# Reading the interface of a minibinder with a HicB-like antitoxin

How can a binder cover an oily patch of protein without stranding the charged groups around it? Nonpolar surfaces generally benefit from leaving water, while buried polar groups need new partners. Our target, a HicB-like antitoxin domain-containing protein from Chloroflexota, poses this problem at a site where helix, strands and loops mix both kinds of chemistry.

The target's sequence: MSDTVVVDEIVIPITVDYLEEDEVYQVSCPWLQGCHAWGETLDEAMRAIPGNVRAMIQACRDKGSPLPPQLERVNLQRPLTLRVAPA

The starting design, a helical minibinder of 94 residues: SLKKFAEKLLELFEEVEDMSEEEAKKKLEENRPELLKELLDMLDDIEEGGEEEEEEDPEFIKKRINMMMSFVNAAPNNPKVAIKKLKEIIEEMN

The two are predicted to dock like this:
């Protein structure tokens, strides 16, 4: 079954917002509930979101919670590629 | 309950406020997996029709759980923002 191959490169969609009250950028992964990163600069937030995505995926796997099909077999030992939504 | 979890989370966040940014990040990352799993458990309970003490729409409760997951998930990289937002949520729950 070809699906047994670990995905080495996956594109993670993100959305970008600026939270004026907090004076930070917020980047979010729409595939994962509660997956955000903040930064005073967009670059800072973009650097943080991959680790936050990995942490959420790991928590879902450890708990046995469902993950979107795009993330079920993600290789967490490899870097994630980000793409700014809307897709 | 979500309020009780939020109070426990605030105690952790207040503990790390006295730490350097690097120490706070490490402490929060060490606690993050368990905290996320607890929130995921609460989310599952809501989907099974569980109720909190407040007379709230289940979708509103889910939204708060999702916000808490984002605070826990993002806190290591931005503890100050996470702490501020958590305090705002707790005040709304009171």
């Amino acid at each position: 079954m070809s699906d047994t191959v670990v995905v080495d490169e996956i594109v993670i969609p993100i959305t970008v917002d600026y939270l004026e009250e907090d004076e930070v950028y917020q980047v979010s992964c729409p595939w994962l509930q509660g997956c955000h990163a903040w930064g005073e600069t967009l670059d800072e937030a973009m650097r943080a979101i991959p680790g936050n995505v990995r942490a959420m995926i790991q928590a879902c796997r450890d708990k046995g919670s469902p993950l979107p099909p795009q993330l079920e077999r993600v290789n967490l030992q490899r870097p994630l590629t980000l793409r700014v939504a809307p897709a | 309950s979500l309020k009780k979890f939020a109070e426990k989370l605030l105690e952790l966040f207040e503990e790390v406020e006295d730490m350097s940014e690097e120490e706070a990040k490490k402490k929060l990352e060490e606690n993050r997996p368990e905290l996320l799993k607890e929130l995921l458990d609460m989310l599952d309970d809501i989907e099974e029709g569980g109720e909190e003490e407040e007379e709230e729409d289940p979708e509103f409760i889910k939204k708060r759980i999702n916000m808490m997951m984002s605070f826990v998930n993002a806190a290591p990289n931005n503890p100050k923002v996470a702490i501020k937002k958590l305090k705002e949520i707790i005040e709304e729950m009171n």

All complexes here are computer models, and all binding outcomes are predictions, not measurements. Each candidate is built from the current lead, initially the starting design, and compared with it. Changed residues always belong to the binder, and the residues they touch to the target.

## 1. Met69Lys, Phe71Met, Ala82Trp and Lys85Ile

In binder helix 3, Met69 touches the target's Met56, and Phe71 its Trp38. In helix 4, Ala82 and Lys85 also meet Trp38, and Lys85 forms a salt bridge with Asp22. After these changes, how does predicted binding compare with the lead's?

It is far worse, and the model cannot place the binder reliably. Losing a salt bridge, putting charge beside Met56 or crowding Trp38 could each contribute.

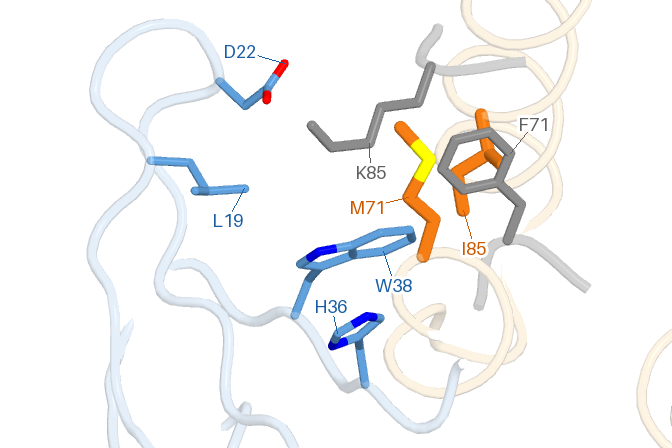
Lys85Ile and Phe71Met, laid onto the earlier pose, are shown with the target's Asp22, His36 and Trp38, with old side chains gray, new ones orange and target residues blue. In every panel, a dashed line is a polar contact in that particular model; some don't hold up in repeat predictions, and the text doesn't count them.

## 2. Val81Ile and Lys85Ile

Val81, in helix 4, rests on the target's Trp38, while Lys85 touches both Trp38 and Asp22. Do two isoleucines leave predicted binding unchanged?

No, it goes down. Ile81 additionally reaches Val24 and Gly39, and Ile85 keeps Trp38. However, the target's Asp22 loses its salt bridges to both Lys85 and the binder's Lys84, which now hydrogen-bonds to its backbone. The extra nonpolar contact may not repay that loss.

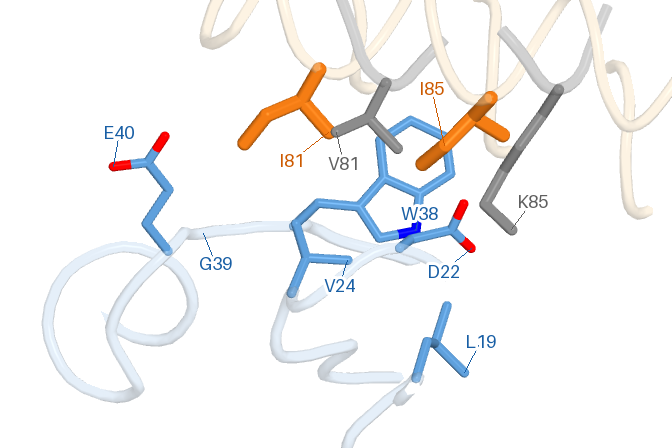
Val81Ile and Lys85Ile are shown with the target's Asp22, Val24, Trp38 and Gly39.

## 3. Lys37Val, Phe71Tyr, Asn73Asp and Val81Leu

Lys37, in helix 2, only grazes the target's Ala59, Asp62 and Lys63. Phe71 and Val81 touch Trp38, while Asn73, in helix 3, meets Met56 and hydrogen-bonds to the backbone of Asn52. Does this set raise, lower or preserve predicted binding?

It raises it, and all four changes enter the lead. Val37 settles against Ala59 and Lys63, Tyr71 adds His36, and Leu81 adds Asp22 and Val24. Asp73 keeps its neighbors but loses the hydrogen bond. Broader coverage plausibly helps, though no single change can take the credit.

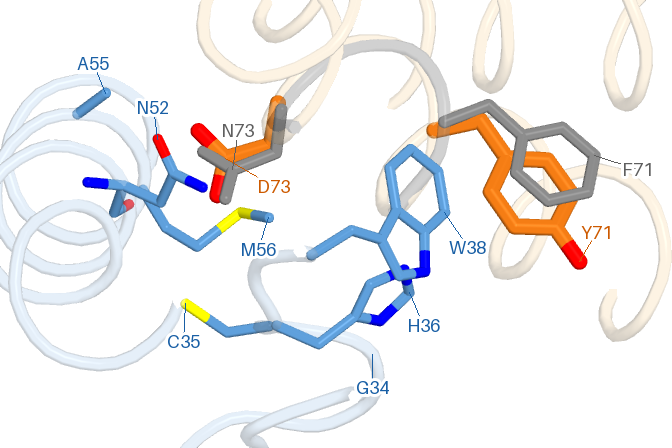
Asn73Asp and Phe71Tyr are shown with the target's His36, Trp38, Asn52 and Met56.

## 4. Lys85Met

Lys85 still pairs with the target's Asp22 and lies against Trp38. Does methionine, similarly long but uncharged, leave predicted affinity intact?

No, it drops sharply, and no dependable binding arrangement emerges. Because this change comes alone, it suggests that a nonpolar chain is not enough here and that the positive tip matters.

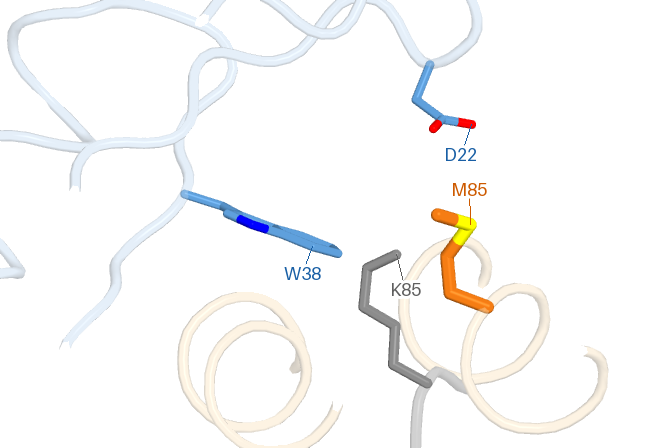
Lys85Met is shown with the target's Asp22 and Trp38.

## 5. Ser70Tyr

Ser70, in helix 3, sits against the target's Gly34. With tyrosine there, how does the candidate compare with the lead?

It is predicted to bind far worse, and its position becomes uncertain. Glycine lets a partner approach the backbone closely, so a large ring probably has no room.

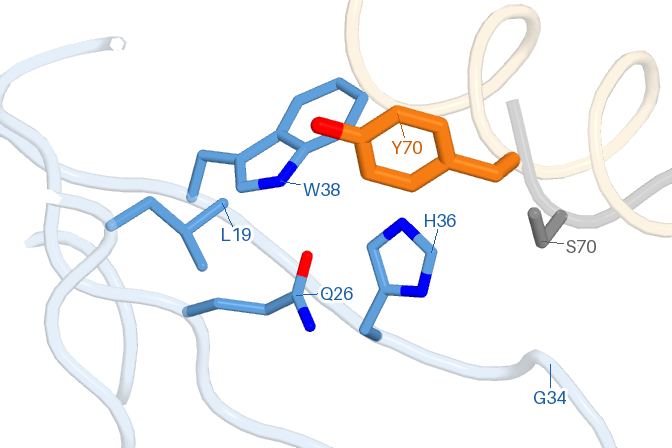
Ser70Tyr, laid onto the earlier pose, is shown with the target's Gly34, His36 and Trp38.

## 6. Tyr71Arg, Asp73Glu, Asn77Arg and Lys85Pro

Tyr71 touches the target's His36 and Trp38, and Asp73 its Asn52 and Met56. Asn77, in helix 3, meets Ala48 and hydrogen-bonds to the backbone of Trp38, while Lys85 pairs with Asp22. Is predicted binding unchanged by these replacements?

No, it falls steeply. Arg71 loses His36, Glu73 trades Asn52 for Cys35 and a hydrogen bond to the His36 backbone, and Arg77 retains only Ala48. Pro85 gives up the salt bridge and Trp38. Proline also tends to disrupt helices, making it a likely contributor.

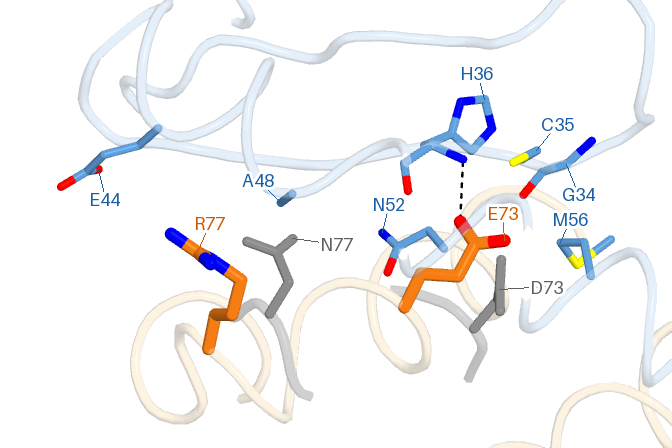
Asp73Glu and Asn77Arg are shown with the target's Cys35, His36, Ala48, Asn52 and Met56.

## 7. Met69Ile

In the current lead, Met69 only brushes the target's Met56. Does a branched side chain raise, lower or preserve predicted binding?

It roughly preserves it, so the change is not kept. Ile69 rests more firmly on Met56, a suitable nonpolar partner, but that apparently adds little here.

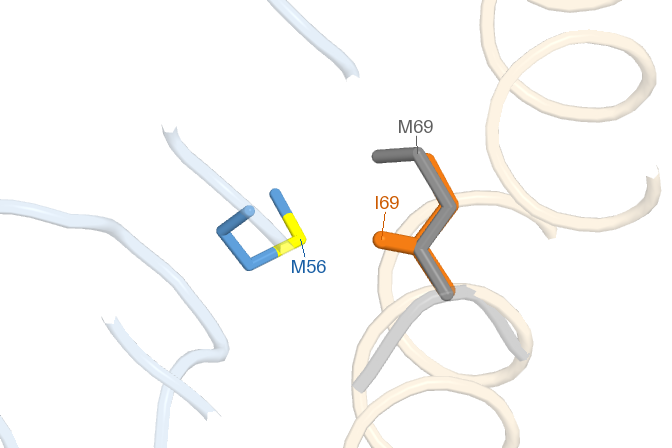
Met69Ile is shown with the target's Met56.

## 8. Pro33Val, Asp73Asn, Leu81Ile and Ile89Leu

Pro33 in helix 2 and Ile89 in helix 4 make no lasting target contact. Asp73 touches Asn52 and Met56, and Leu81 touches Asp22, Val24 and Trp38. Does predicted affinity stay intact?

Yes, it is about the same, and the lead stays. Val33 reaches Ala55, Gln58 and Ala59, while Asn73 regains its backbone hydrogen bond but leaves Met56. Ile81 loses Asp22, the binder's Ala82 loses Trp38, and Leu89 remains uninvolved. Gains and losses may cancel.

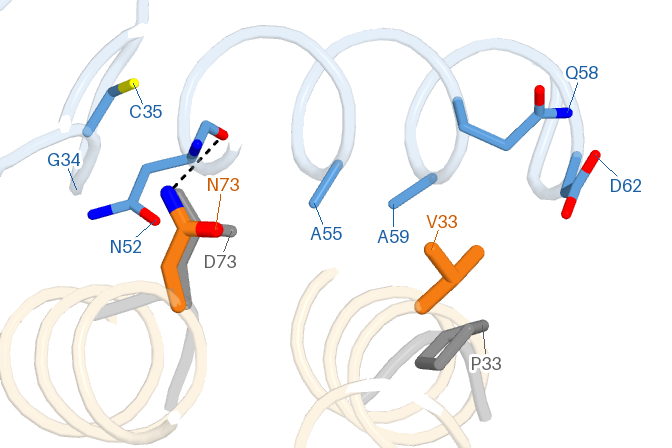
Asp73Asn and Pro33Val are shown with the target's Asn52, Ala55, Gln58 and Ala59.

## 9. Leu40Ile, Asp41Thr, Ala74Glu and Leu81Gly

In helix 2, Leu40 covers the target's Ala59, Cys60 and Lys63, and Asp41 forms a salt bridge with Lys63. Ala74, in helix 3, touches His36 and Trp38, and Leu81 meets Asp22, Val24 and Trp38. How does this candidate compare with the lead?

Its predicted binding is much weaker, with no trustworthy placement. Possible causes include the missing charge pair, an acid pressed against Trp38 and the gap left by glycine.

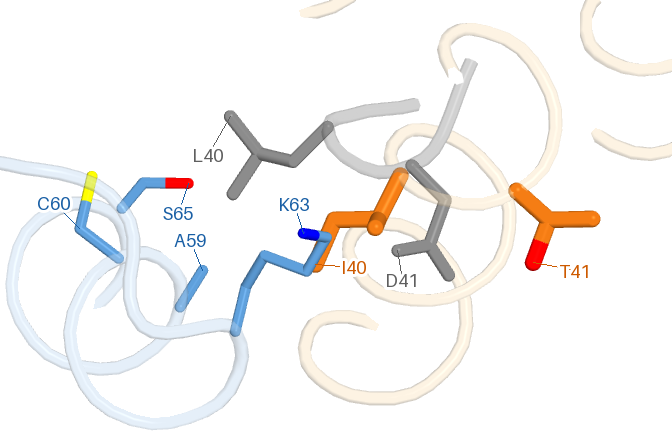
Leu40Ile and Asp41Thr, laid onto the earlier pose, are shown with the target's Ala59, Cys60 and Lys63.

## 10. Asn66Ile and Asn78Ile

Asn66, in helix 3, makes only glancing contact with the target's Gln33. Asn78, in the loop after that helix, touches Trp38. Do these changes leave predicted binding where it is?

No, it goes up, and both join the lead. Ile66 lies against Gln33, while Ile78 spans Val24, Trp38 and Gly39. The binder's Met69 also settles onto Met56, and Asp73 gains a backbone hydrogen bond with Asn52. Hydrocarbon probably suits the patch around Trp38 better than an amide does, but either change could be responsible.

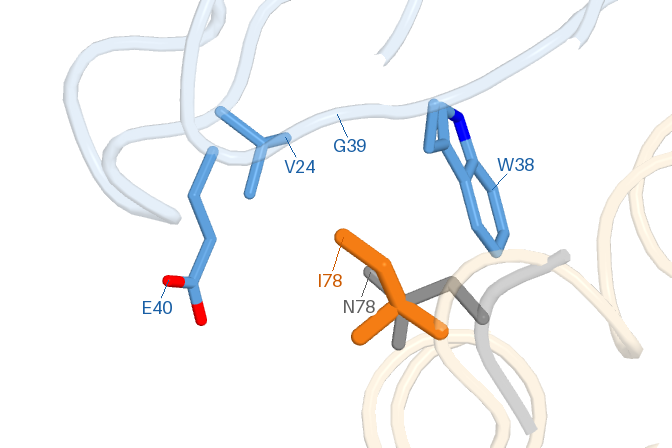
Asn78Ile is shown with the target's Val24, Trp38 and Gly39.

## 11. Arg32His and Ala75Asp

Arg32, in helix 2, hydrogen-bonds to the target's Asn52 and touches Ala55. Ala75, in helix 3, skims Trp38. Does this pair raise, lower or preserve predicted binding?

It lowers it greatly, leaving the complex poorly defined. Histidine may be too short to reach Asn52, and aspartate may be costly near the tryptophan ring.

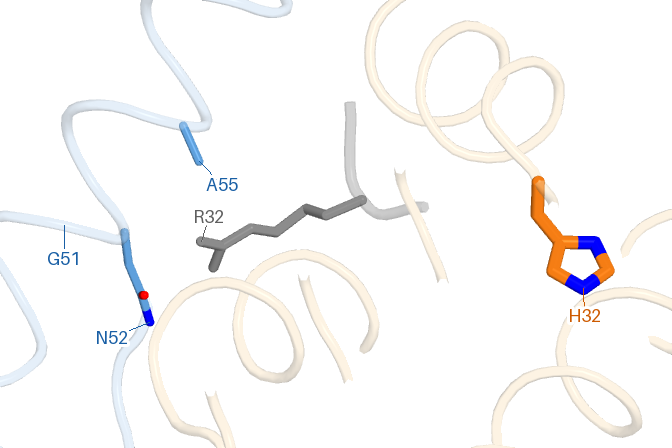
Arg32His, laid onto the earlier pose, is shown with the target's Gly51, Asn52 and Ala55.

## 12. Arg32Asn, Leu43Phe, Ser70Ala and Leu81Gln

Arg32 holds the target's Asn52, and Leu43, in helix 2, grazes Gln33. Ser70 touches Gly34 and His36, while Leu81 covers Asp22, Val24 and Trp38. Is predicted affinity left intact?

No, it drops heavily, and the model finds no convincing fit. Shortening residue 32 and making residue 81 polar are plausible causes, though the other changes cannot be cleared.

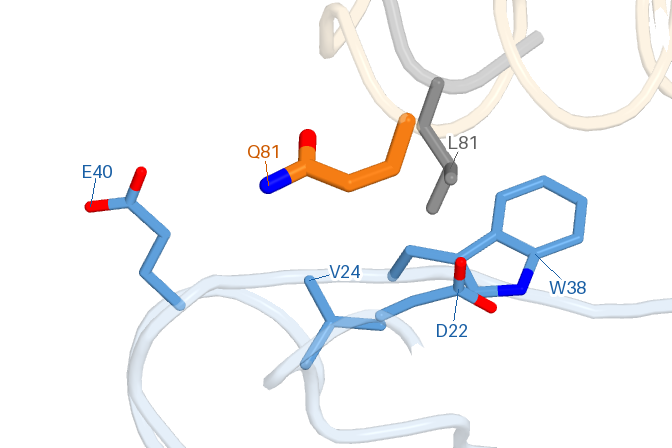
Leu81Gln is shown with the target's Asp22, Val24 and Trp38.

## 13. Arg32His, Leu40Tyr, Asp41Gln and Met69Leu

These positions all face the target's helix: Arg32 at Asn52 and Ala55, Leu40 at Ala59, Cys60 and Lys63, Asp41 at Lys63, and Met69 at Met56. How does binding compare once they are replaced?

It is predicted to be far worse, again without a reliable placement. Glutamine cannot form the salt bridge, and tyrosine may crowd leucine's space, but their separate effects are unknown.

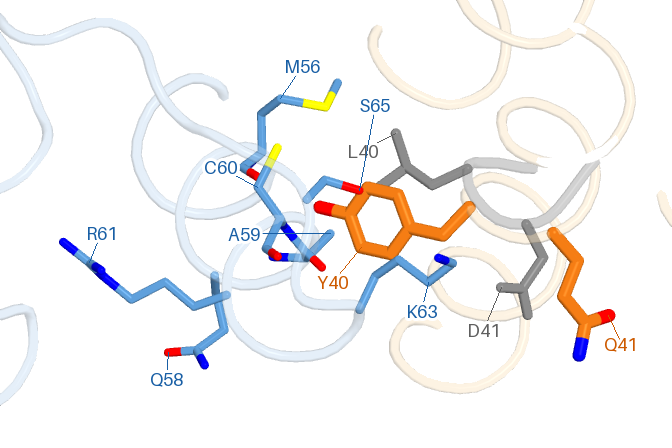
Leu40Tyr and Asp41Gln, laid onto the earlier pose, are shown with the target's Ala59, Cys60 and Lys63.

## 14. Met69Ile

Met69 now rests on the target's Met56, in a lead carrying Ile66 and Ile78. Does isoleucine leave predicted binding unchanged in this setting?

No, it goes up, and Ile69 is kept. It touches Gly34 as well as Met56, while the target's Lys63 gains contact with the binder's Asp44 and loses Val37. The same change made little difference in candidate 7, so its value seems to depend on its surroundings, perhaps on Ile66 one helical turn away.

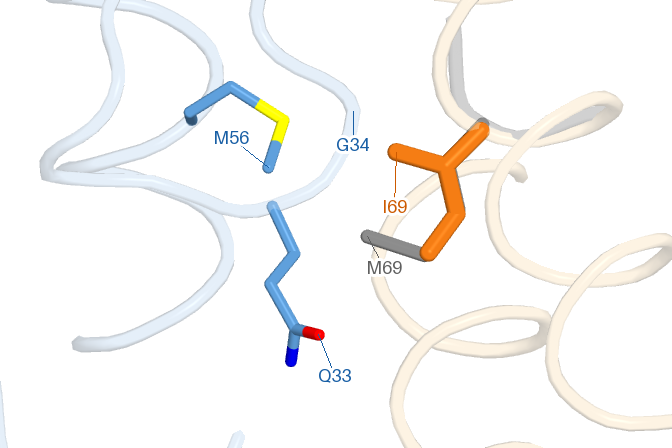
Met69Ile is shown with the target's Gln33, Gly34 and Met56.

## 15. Ile66Thr and Ala82Trp

Ile66 lies against the target's Gln33, and Ala82 against Trp38. Do these changes raise, lower or preserve predicted binding?

They lower it substantially. Thr66 leaves Gln33 and only brushes Gly34, while Trp82 still touches Trp38. Farther away, the binder's Asp73 loses its backbone hydrogen bond with Asn52. The larger ring may shift the binder, or the lost contact at position 66 may matter more.

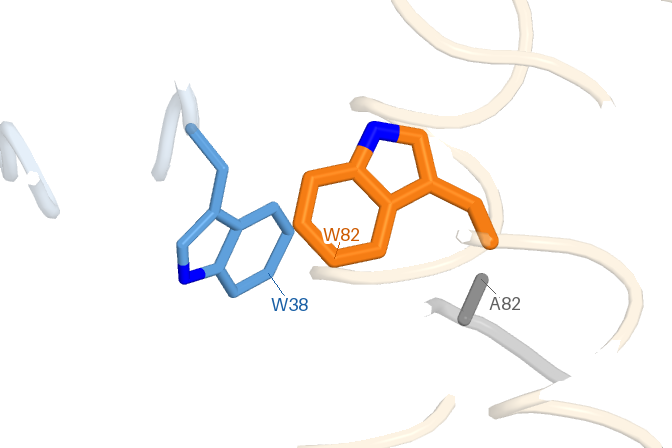
Ala82Trp is shown with the target's Trp38.

## 16. Glu53Asp

Glu53 sits in a binder loop with no persistent target contact. Does shortening it leave predicted affinity intact?

Yes, it is essentially the same, and the lead keeps Glu53. Asp53 likewise stays clear of the target and has the same charge, which probably explains the result.

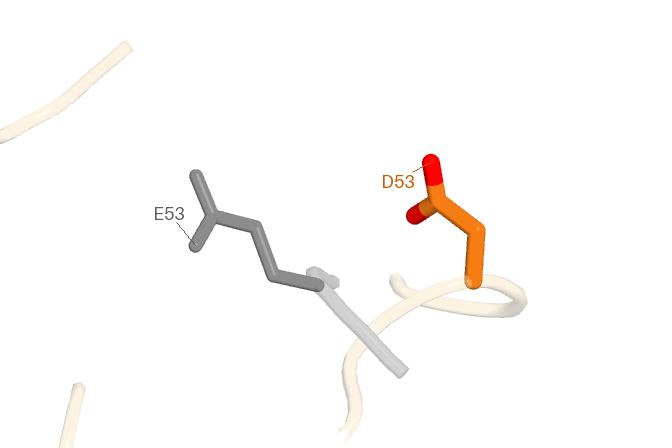
Glu53Asp is shown with the old binder laid onto the new pose and no target residue near enough to draw.

## What the target asks of a binder

The best design is candidate 14, which carries Lys37Val, Asn66Ile, Met69Ile, Phe71Tyr, Asn73Asp, Asn78Ile and Val81Leu. It is predicted to bind far better than the starting design, with a confidently modeled interface.

Its sequence: SLKKFAEKLLELFEEVEDMSEEEAKKKLEENRPELLVELLDMLDDIEEGGEEEEEEDPEFIKKRIIMMISYVDAAPNIPKLAIKKLKEIIEEMN

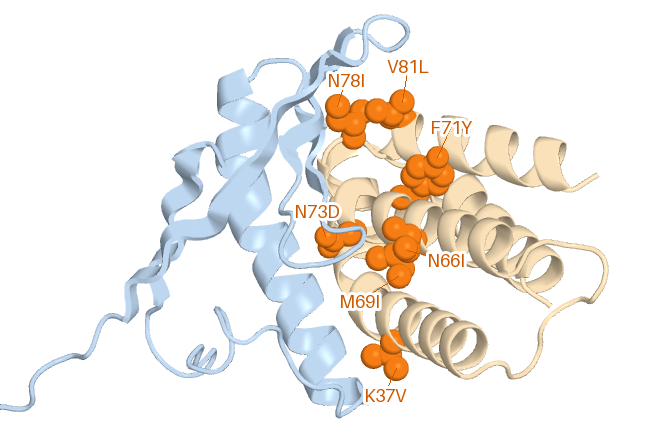
The whole final complex has the target pale blue, the binder pale orange and the side chains that differ from the start as orange spheres.

The predictions favor close, largely nonpolar coverage of the target's Trp38, here by the binder's Tyr71, Ile78 and Leu81 together with small Ala74 and Ala82. They also favor aliphatic side chains along the target's helix, with binder Leu36, Val37 and Leu40 around Ala59 and Ile69 on Met56. Beside these, binder Ile66 meets the target's Gln33.

Polar partners frame this core in the favored model. The binder's Lys84 and Lys85 pair with the target's Asp22, and Asp41 and Asp44 with its Lys63. Binder Arg32, Asp73 and Asn77 hydrogen-bond with the target's Asn52, and little Ser70 with its His36.

The clearest predicted hazards, each seen in a lone change, are removing the charge at binder position 85 and adding a bulky ring at position 70. Evidence from grouped changes also argues, less firmly, against shortening Arg32, disturbing Leu40 and Asp41, putting tryptophan at 82, or placing acids against the target's Trp38.